Edits to a nanobody directed at a bacterial Pleckstrin homology domain protein

The target is a bacterial Pleckstrin homology domain-containing protein from Paenibacillus abyssi.

Target sequence, possibly a single domain: MKARIVITKHEMIISILPIYKKSIILESITYIKQIGIKPIQEFGGWGIRWNGKKQGLIMQGDEGVEIGISNGKSLVISSRNAEKIYNALNENWKLNRHSKK

Starting nanobody, numbered sequentially along the chain: QVQLQESGGGLVQAGGSLRLSCAASGNTSSIFATGWYRQAPGKEREFVASIFFNGNTNYADSVKGRFTISRDNAKNTVYLQMNSLKPEDTAVYYCAVSLSFDVDFGPELDYWGQGTQVTVSS

Here is the predicted structure of the unmutated complex.
């Protein structure tokens, strides 16, 4: 199982074939951070998960990105490419916040 | 939908300079990145340079130090300044825009111009 992550100027689109797709509007993001993930301890396993506080897209590896949303919820994505995801999203997210003035 | 029009190609002697322009029209507010690609006869199209909406630029090794990509947001135009031209730079140059960046595979090249010929004579 592998997530396809696409970033536009306005949103992050996460797809896990065949049926999962989620879009996050960049303006709604309140924080982005790289994290370590313990799948069993934090989410009870792998796959699409909910641990009572956070939704997890828990794939292989123990690295990931946590994304906070303005409604108080957060999303965790595990990926071997966590640093690439963080860098792409963080740069794009920062520009959207500043370009609105 | 974005439409692209390249201009500025032509014939130039080795060591000379040209500036290519890529004028964008249509729904330009969604452009994530603009890039230049070139194709010489009998060869595959290759990457030359790109500029992202955040100002980041990338260059192929063969053109670093000689070519500069830049953008005029007021005119919705991206430029490729080509200096110290060599016969091996002879190609049709295409601009392409991407509306999105795939984290694994890079910019998705959604729209292309029709190309402009650059010929460098020795």
């Amino acid at each position: 199982m592998k997530a396809r992550i696409v970033i536009t100027k306005h949103e992050m689109i996460i797809s896990i074939l065949p049926i999962y797709k989620k879009s996050i509007i960049l303006e709604s993001i309140t924080y982005i951070k790289q994290i370590g993930i313990k799948p069993i301890q934090e989410f009870g396993g792998w796959g699409i998960r909910w641990n009572g506080k956070k939704q997890g897209l828990i794939m292989q590896g123990d690295e990931g990105v946590e994304i906070g949303i303005s409604n108080g919820k957060s999303l965790v994505i595990s990926s071997r490419n966590a640093e690439k995801i963080y860098n792409a999203l963080n740069e794009n997210w920062k520009l959207n916040r500043h370009s609105k003035k | 939908q974005v439409q692209l029009q390249e201009s500025g190609g032509g014939l130039v002697q080795a060591g000379g300079s040209l500036r290519l322009s890529c004028a964008a029209s249509g729904n330009t507010s969604s452009i994530f990145a603009t890039g230049w690609y070139r194709q010489a006869p009998g060869k595959e199209r290759e990457f030359v340079a790109s500029i992202f909406f955040n100002g980041n630029t990338n260059y192929a090794d063969s053109v670093k130090g000689r070519f500069t990509i830049s953008r005029d947001n007021a005119k919705n135009t991206v430029y490729l300044q080509m200096n110290s031209l060599k016969p091996e730079d002879t190609a049709v140059y295409y601009c392409a825009v991407s509306l999105s960046f795939d984290v694994d595979f890079g910019p998705e090249l959604d729209y292309w111009g029709q190309g402009t010929q650059v010929t460098v004579s020795s």

All structures and effects on binding come from a predictive model and its assessment of the interface, not from measurement.

1. The first edit is F53M in the binder's CDR2, where phenylalanine rests against target K9 and N92. It is predicted to destabilize the complex greatly, and the starting nanobody remains the incumbent. The variant has no reliable pose, which suggests that a flexible thioether cannot stand in for the flat ring.

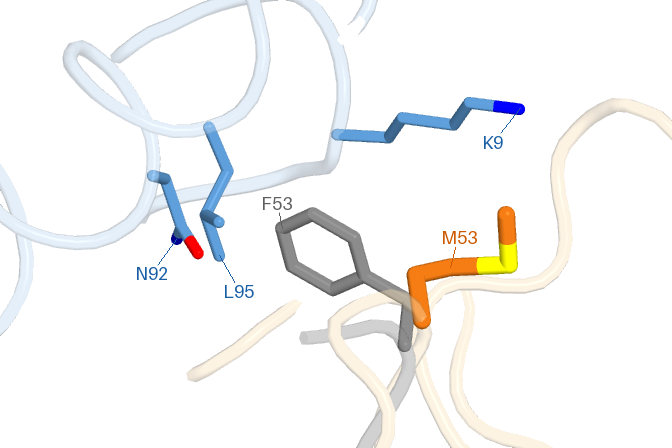
F53M near target K9, N92 and L95, with the old side chain gray, the new one orange and target residues blue. The close-ups each come from a single predicted structure, whose polar contacts are dashed; the text counts only contacts that most of the models share.

2. D102E lengthens a CDR3 aspartate that forms a salt bridge with target R4 and touches target V6. The calculation disfavors it, and the incumbent stands. No dependable placement emerges. Since the charge is conserved, side-chain geometry is the likelier cause.

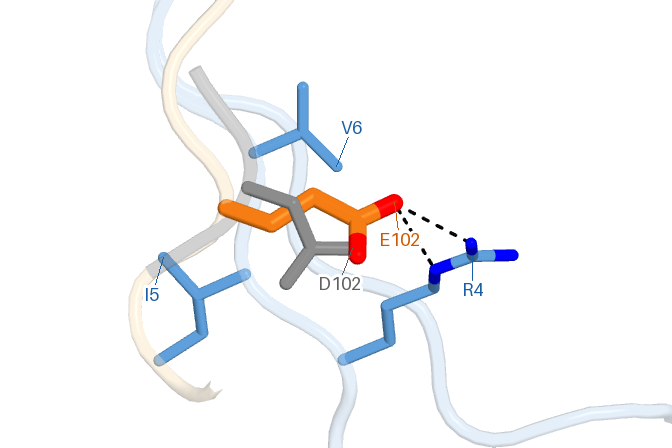
D102E beside target R4, I5 and V6.

3. F32L replaces a CDR1 ring lying against target T8 and N92. The design is superior by the score and becomes the incumbent. L32 meets target W93 instead, as does binder F53, while binder N54 and N56 gain contacts with target N92 and binder V103 loses its packing against target K84. The smaller side chain may let CDR1 and CDR2 settle around the tryptophan.

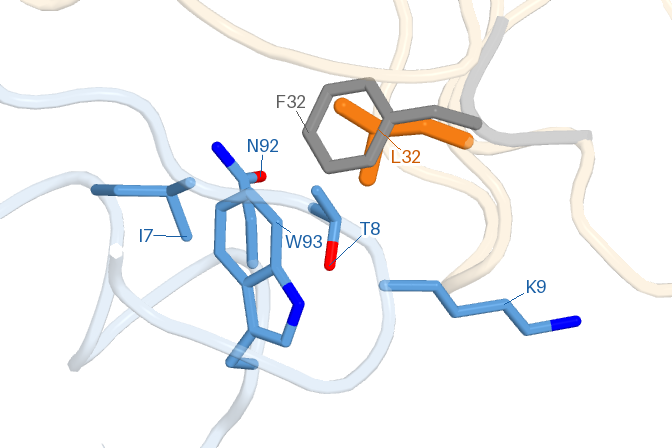
F32L among target T8, K9, N92 and W93.

4. F53L+N54G alters two CDR2 neighbors: F53 contacts target K9, N92 and W93, and N54 leans on target N92 and hydrogen-bonds to the backbone there and at E91. The pair is strongly disfavored by the calculation and is dropped. The binder cannot be placed with confidence. Loss of the ring is a plausible cause, as in design 1, though glycine may also loosen the loop.

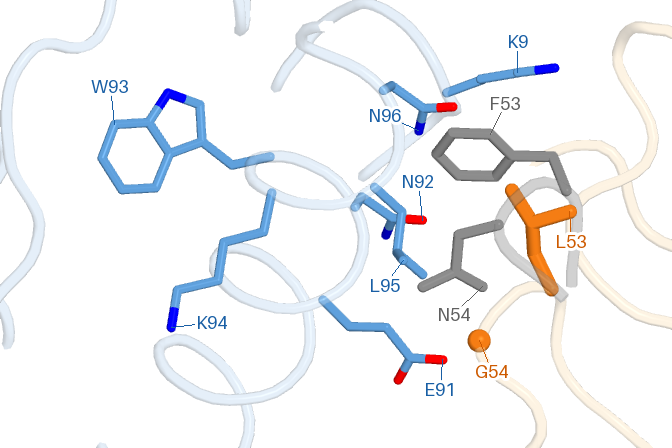
F53L+N54G with target K9 and the stretch from E91 to N96.

5. V103G removes a CDR3 side chain nestled among target I5, I7, N81 and I85, at a position whose backbone pairs with that of target I5. A large destabilization is predicted, so valine stays. No trustworthy pose results. Glycine probably both leaves a hydrophobic patch uncovered and makes the strand-like pairing harder to hold.

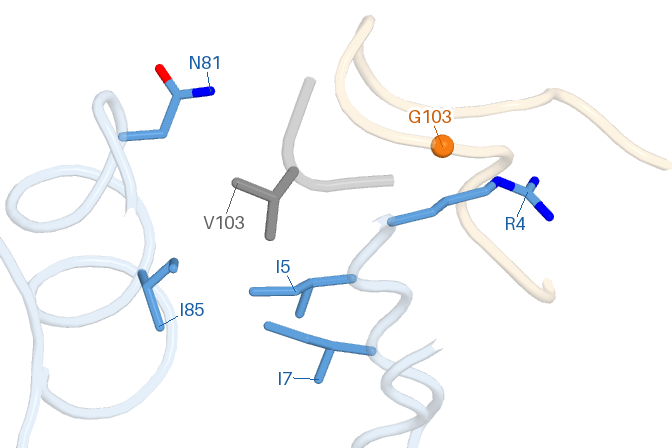
V103G laid onto the earlier design's pose, with target I5, I7, N81 and I85.

6. L99I changes a CDR3 leucine that only grazes target T8 and K9. The score is essentially unchanged, and the incumbent is kept. Isoleucine makes the same faint contacts, although binder S100 no longer rests on target T8. So peripheral a side chain appears indifferent to where it branches.

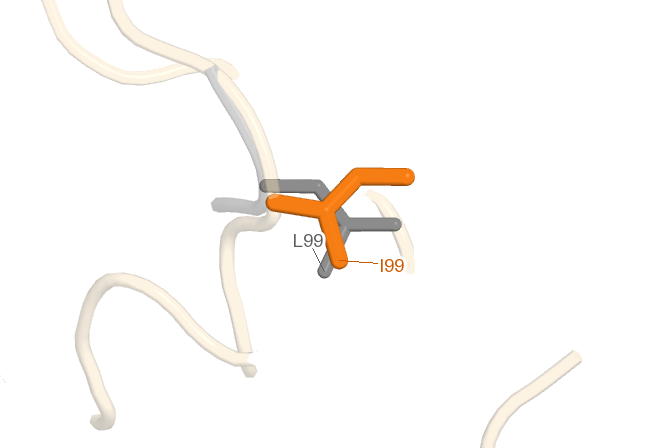
L99I, with no target residue near enough to be drawn.

7. I31W+F101Y combines a CDR1 edit, where I31 brushes target K9, with a CDR3 edit, where F101 shares a backbone hydrogen bond with target I7. The pair is predicted to stabilize the complex, and both edits enter the incumbent. W31 still only brushes K9, whereas Y101 keeps the backbone bond and adds packing against target A88 and W93. Binder N56 gains a hydrogen bond to the backbone of target E91, and binder N54 loses its packing with target N92. The new contacts point toward the tyrosine, but neither edit is tested alone.

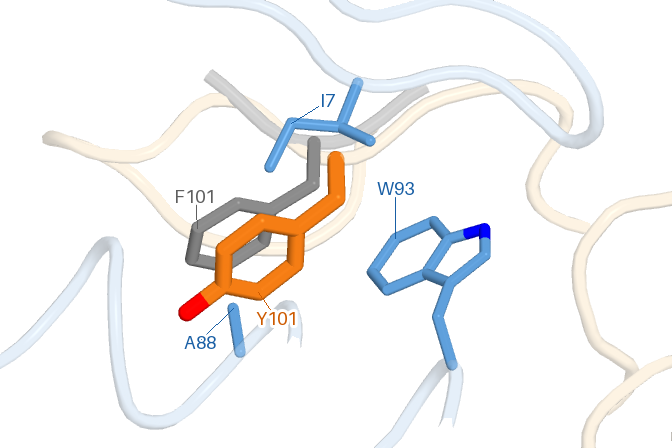
F101Y with target I7, A88 and W93.

8. N54E+D102Y replaces a CDR2 asparagine bonded to the backbone of target N92 and the CDR3 aspartate paired with target R4. By the score this design is far inferior, and the incumbent holds. There is no credible pose to explain the result. The new negative charge at 54, the lost salt bridge or their combination could be responsible.

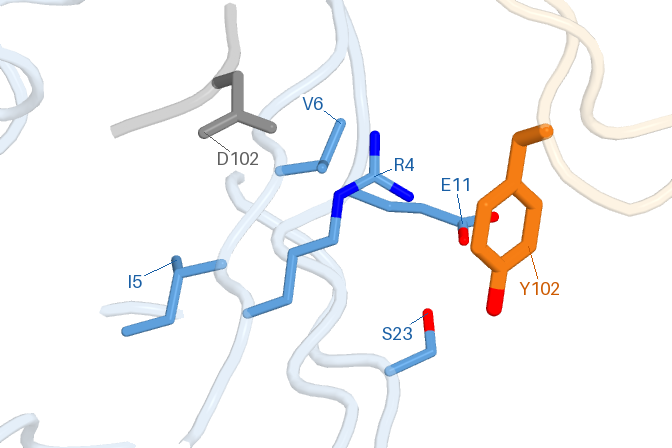
D102Y laid onto the earlier design's pose, near target R4, I5 and V6.

9. F52Y adds a hydroxyl to a CDR2 ring that sits against target N92 and W93. The calculation has no clear preference, so phenylalanine is retained. Y52 keeps only the N92 contact, and binder V103 trades target N81 for K84. These small shifts may offset one another.

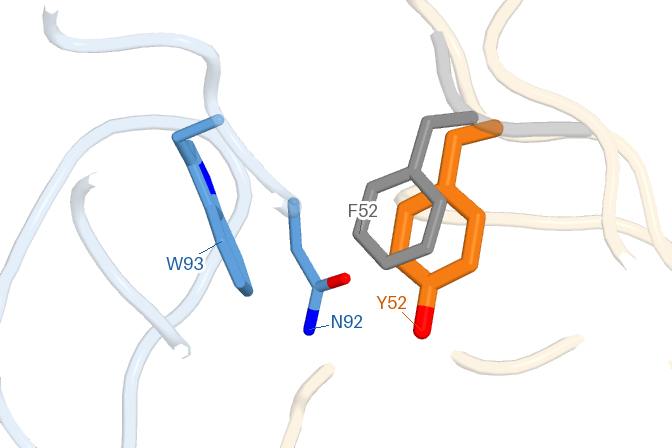
F52Y beside target N92 and W93.

10. N56W+D104Q edits two polar residues: N56 in CDR2 hydrogen-bonds to target K94 and the backbone of target E91, and D104 in CDR3 to target N81. The edits are predicted to destabilize the complex severely and are discarded. W56 finds no lasting partner, and Q104 scarcely reaches N81. Binder L32 and F52 both lose target W93, and F52 also loses N92, although binder V103 gains target K84. The original hydrogen bonds may steady both ends of the interface, but their contributions cannot be separated.

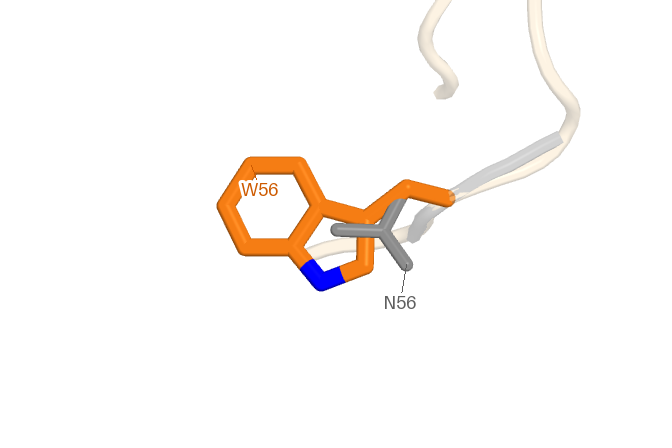
N56W, with the old binder laid onto the new pose and no target residue close enough to draw.

11. L32F restores the starting CDR1 residue where leucine contacts target W93. The result is inferior by the score, and leucine stays. F32 lies against target T8 and K9, and binder F52 and F53 both lose W93, with F52 also leaving target N92. Contacts gained by binder N54 with target L95 and by binder V103 with target K84 apparently do not compensate. This mirrors design 3 and supports the inference that a ring at 32 keeps the loops from gathering around W93.

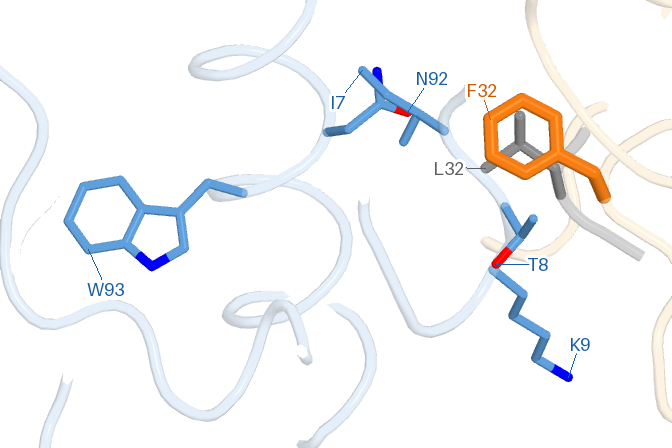
L32F among target T8, K9, N92 and W93.

12. N54R+Y101F changes the CDR2 asparagine bonded to the backbone of target N92 and the CDR3 tyrosine that engages target I7, A88 and W93. Predicted stability is about the same, and neither edit is adopted. R54 lies along target W93 and hydrogen-bonds to its backbone. F101 keeps I7 and W93 but loses A88, and binder N56 loses its bond to target E91. A gain at one site could mask a loss at the other, so the value of the hydroxyl is unresolved.

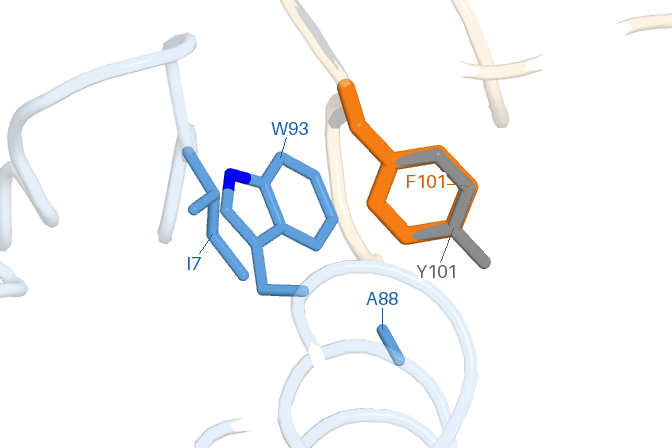
Y101F with target I7, A88 and W93.

13. F53H+L99G replaces the CDR2 ring that touches target K9 and W93, along with the CDR3 leucine at the fringe of target T8 and K9. The calculation disfavors the pair heavily, leaving the incumbent in place. The pose is too uncertain to assign contacts. Histidine, though aromatic, is smaller and more polar than phenylalanine and may cover this surface poorly. Added flexibility from glycine could also contribute.

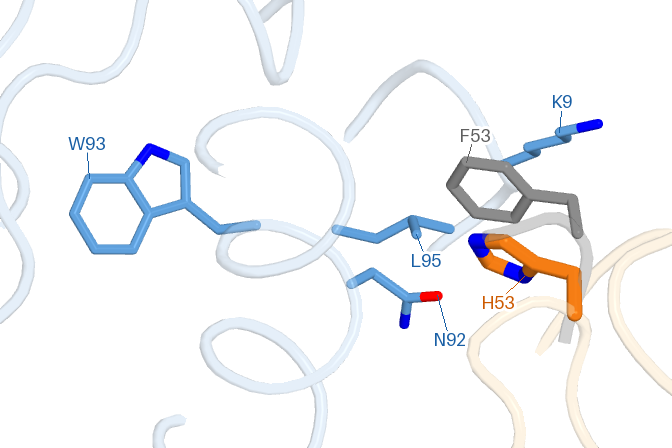
F53H near target K9, N92, W93 and L95.

14. L32I+N54A edits the CDR1 leucine on target W93 and the CDR2 asparagine bonded to the backbone of target N92. This design is favored by the calculation and takes over as the incumbent. I32 reaches both target K9 and W93, and A54 rests against target K94. Binder N56 gives up its bond to target E91, and binder V103 its contact with target I7. Added nonpolar packing, presumably on the lysines' hydrocarbon stems, may outweigh these losses, though the credit belongs to the pair.

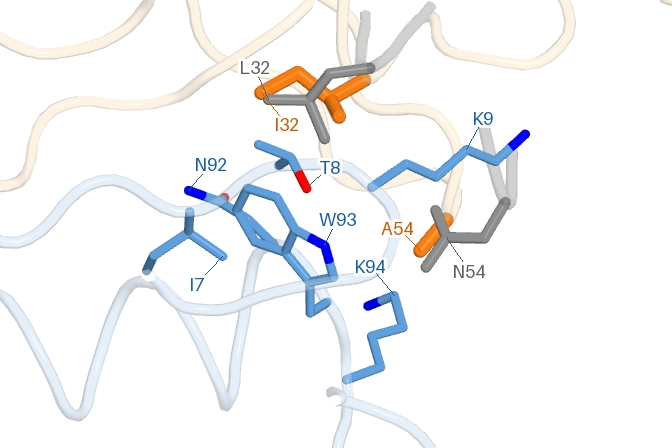
L32I+N54A with target K9, N92, W93 and K94.

15. Y101N puts a small amide in place of the CDR3 ring that lies against target I7, A88 and W93, at a position backbone-bonded to I7. It is predicted to destabilize the complex sharply, and tyrosine is kept. No convincing pose is found. Asparagine could in principle make the same backbone bond, so the missing ring is the probable cause.

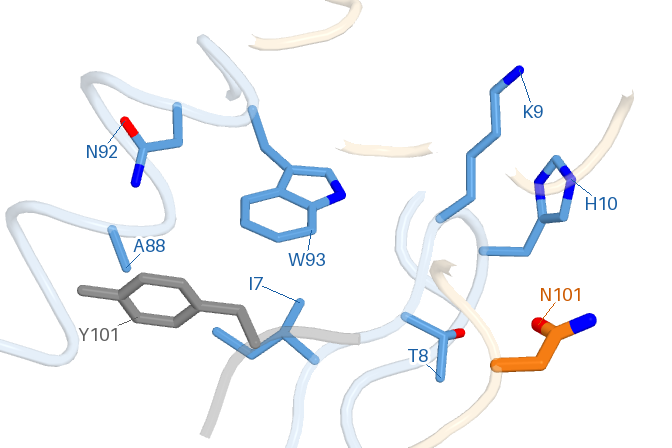
Y101N laid onto the earlier design's pose, near target I7, A88 and W93.

16. S30A+D102Y changes a CDR1 serine that skims target K9 and the CDR3 aspartate salt-bridged to target R4. The design is roughly level by the score, and the incumbent remains. A30 stays marginal, while Y102 lies against target R4 and V6, so packing may substitute for the ion pair. This casts suspicion on N54E in design 8, although the two backgrounds differ.

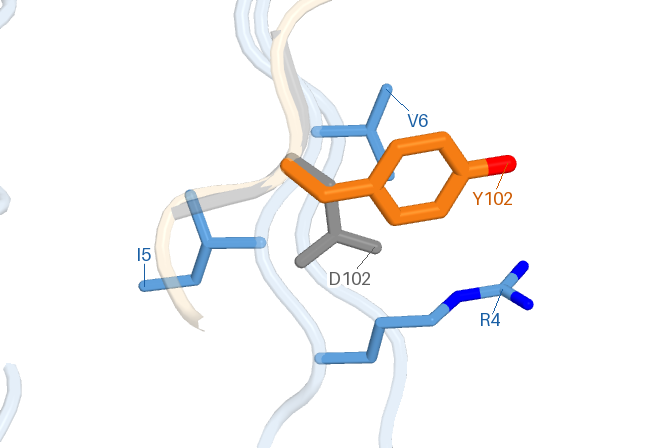
D102Y beside target R4, I5 and V6.

The best overall is design 14, which carries I31W+F32I+N54A+F101Y relative to the start. It is far superior to the starting nanobody by the score, and its interface is predicted with moderate confidence.

Final sequence: QVQLQESGGGLVQAGGSLRLSCAASGNTSSWIATGWYRQAPGKEREFVASIFFAGNTNYADSVKGRFTISRDNAKNTVYLQMNSLKPEDTAVYYCAVSLSYDVDFGPELDYWGQGTQVTVSS

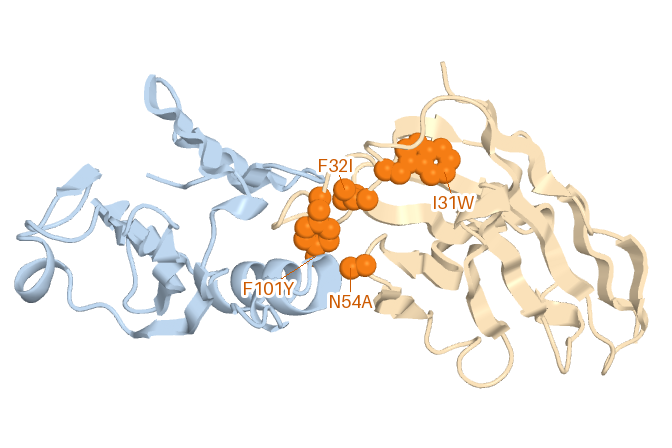
The whole final complex, with the target pale blue, the binder pale orange and side chains that differ from the start as orange spheres.

The predictions favor a binder whose CDR3 pairs with the target's strand, through the backbone of positions 101 and 103 at target I7 and I5. They prefer an aromatic ring at binder 101 and the hydrophobic valine at 103, both of which also reach the target's helix. They also favor a nonpolar cluster around target W93, with leucine or isoleucine at binder 32, phenylalanine at 53 and an aromatic ring at 52.

At the binder's margins, the calculation accepts alanine or arginine at 54 and aspartate or tyrosine at 102 in the combinations tried, and it favors keeping the hydrogen-bonding pair N56 and D104. Edits to avoid are phenylalanine at 32, methionine at 53, asparagine at 101, glutamate at 102 and glycine at 103. Leucine or histidine at 53, glycine at 54 or 99, and glutamate at 54 are also suspect, although each is disfavored only in company with another edit.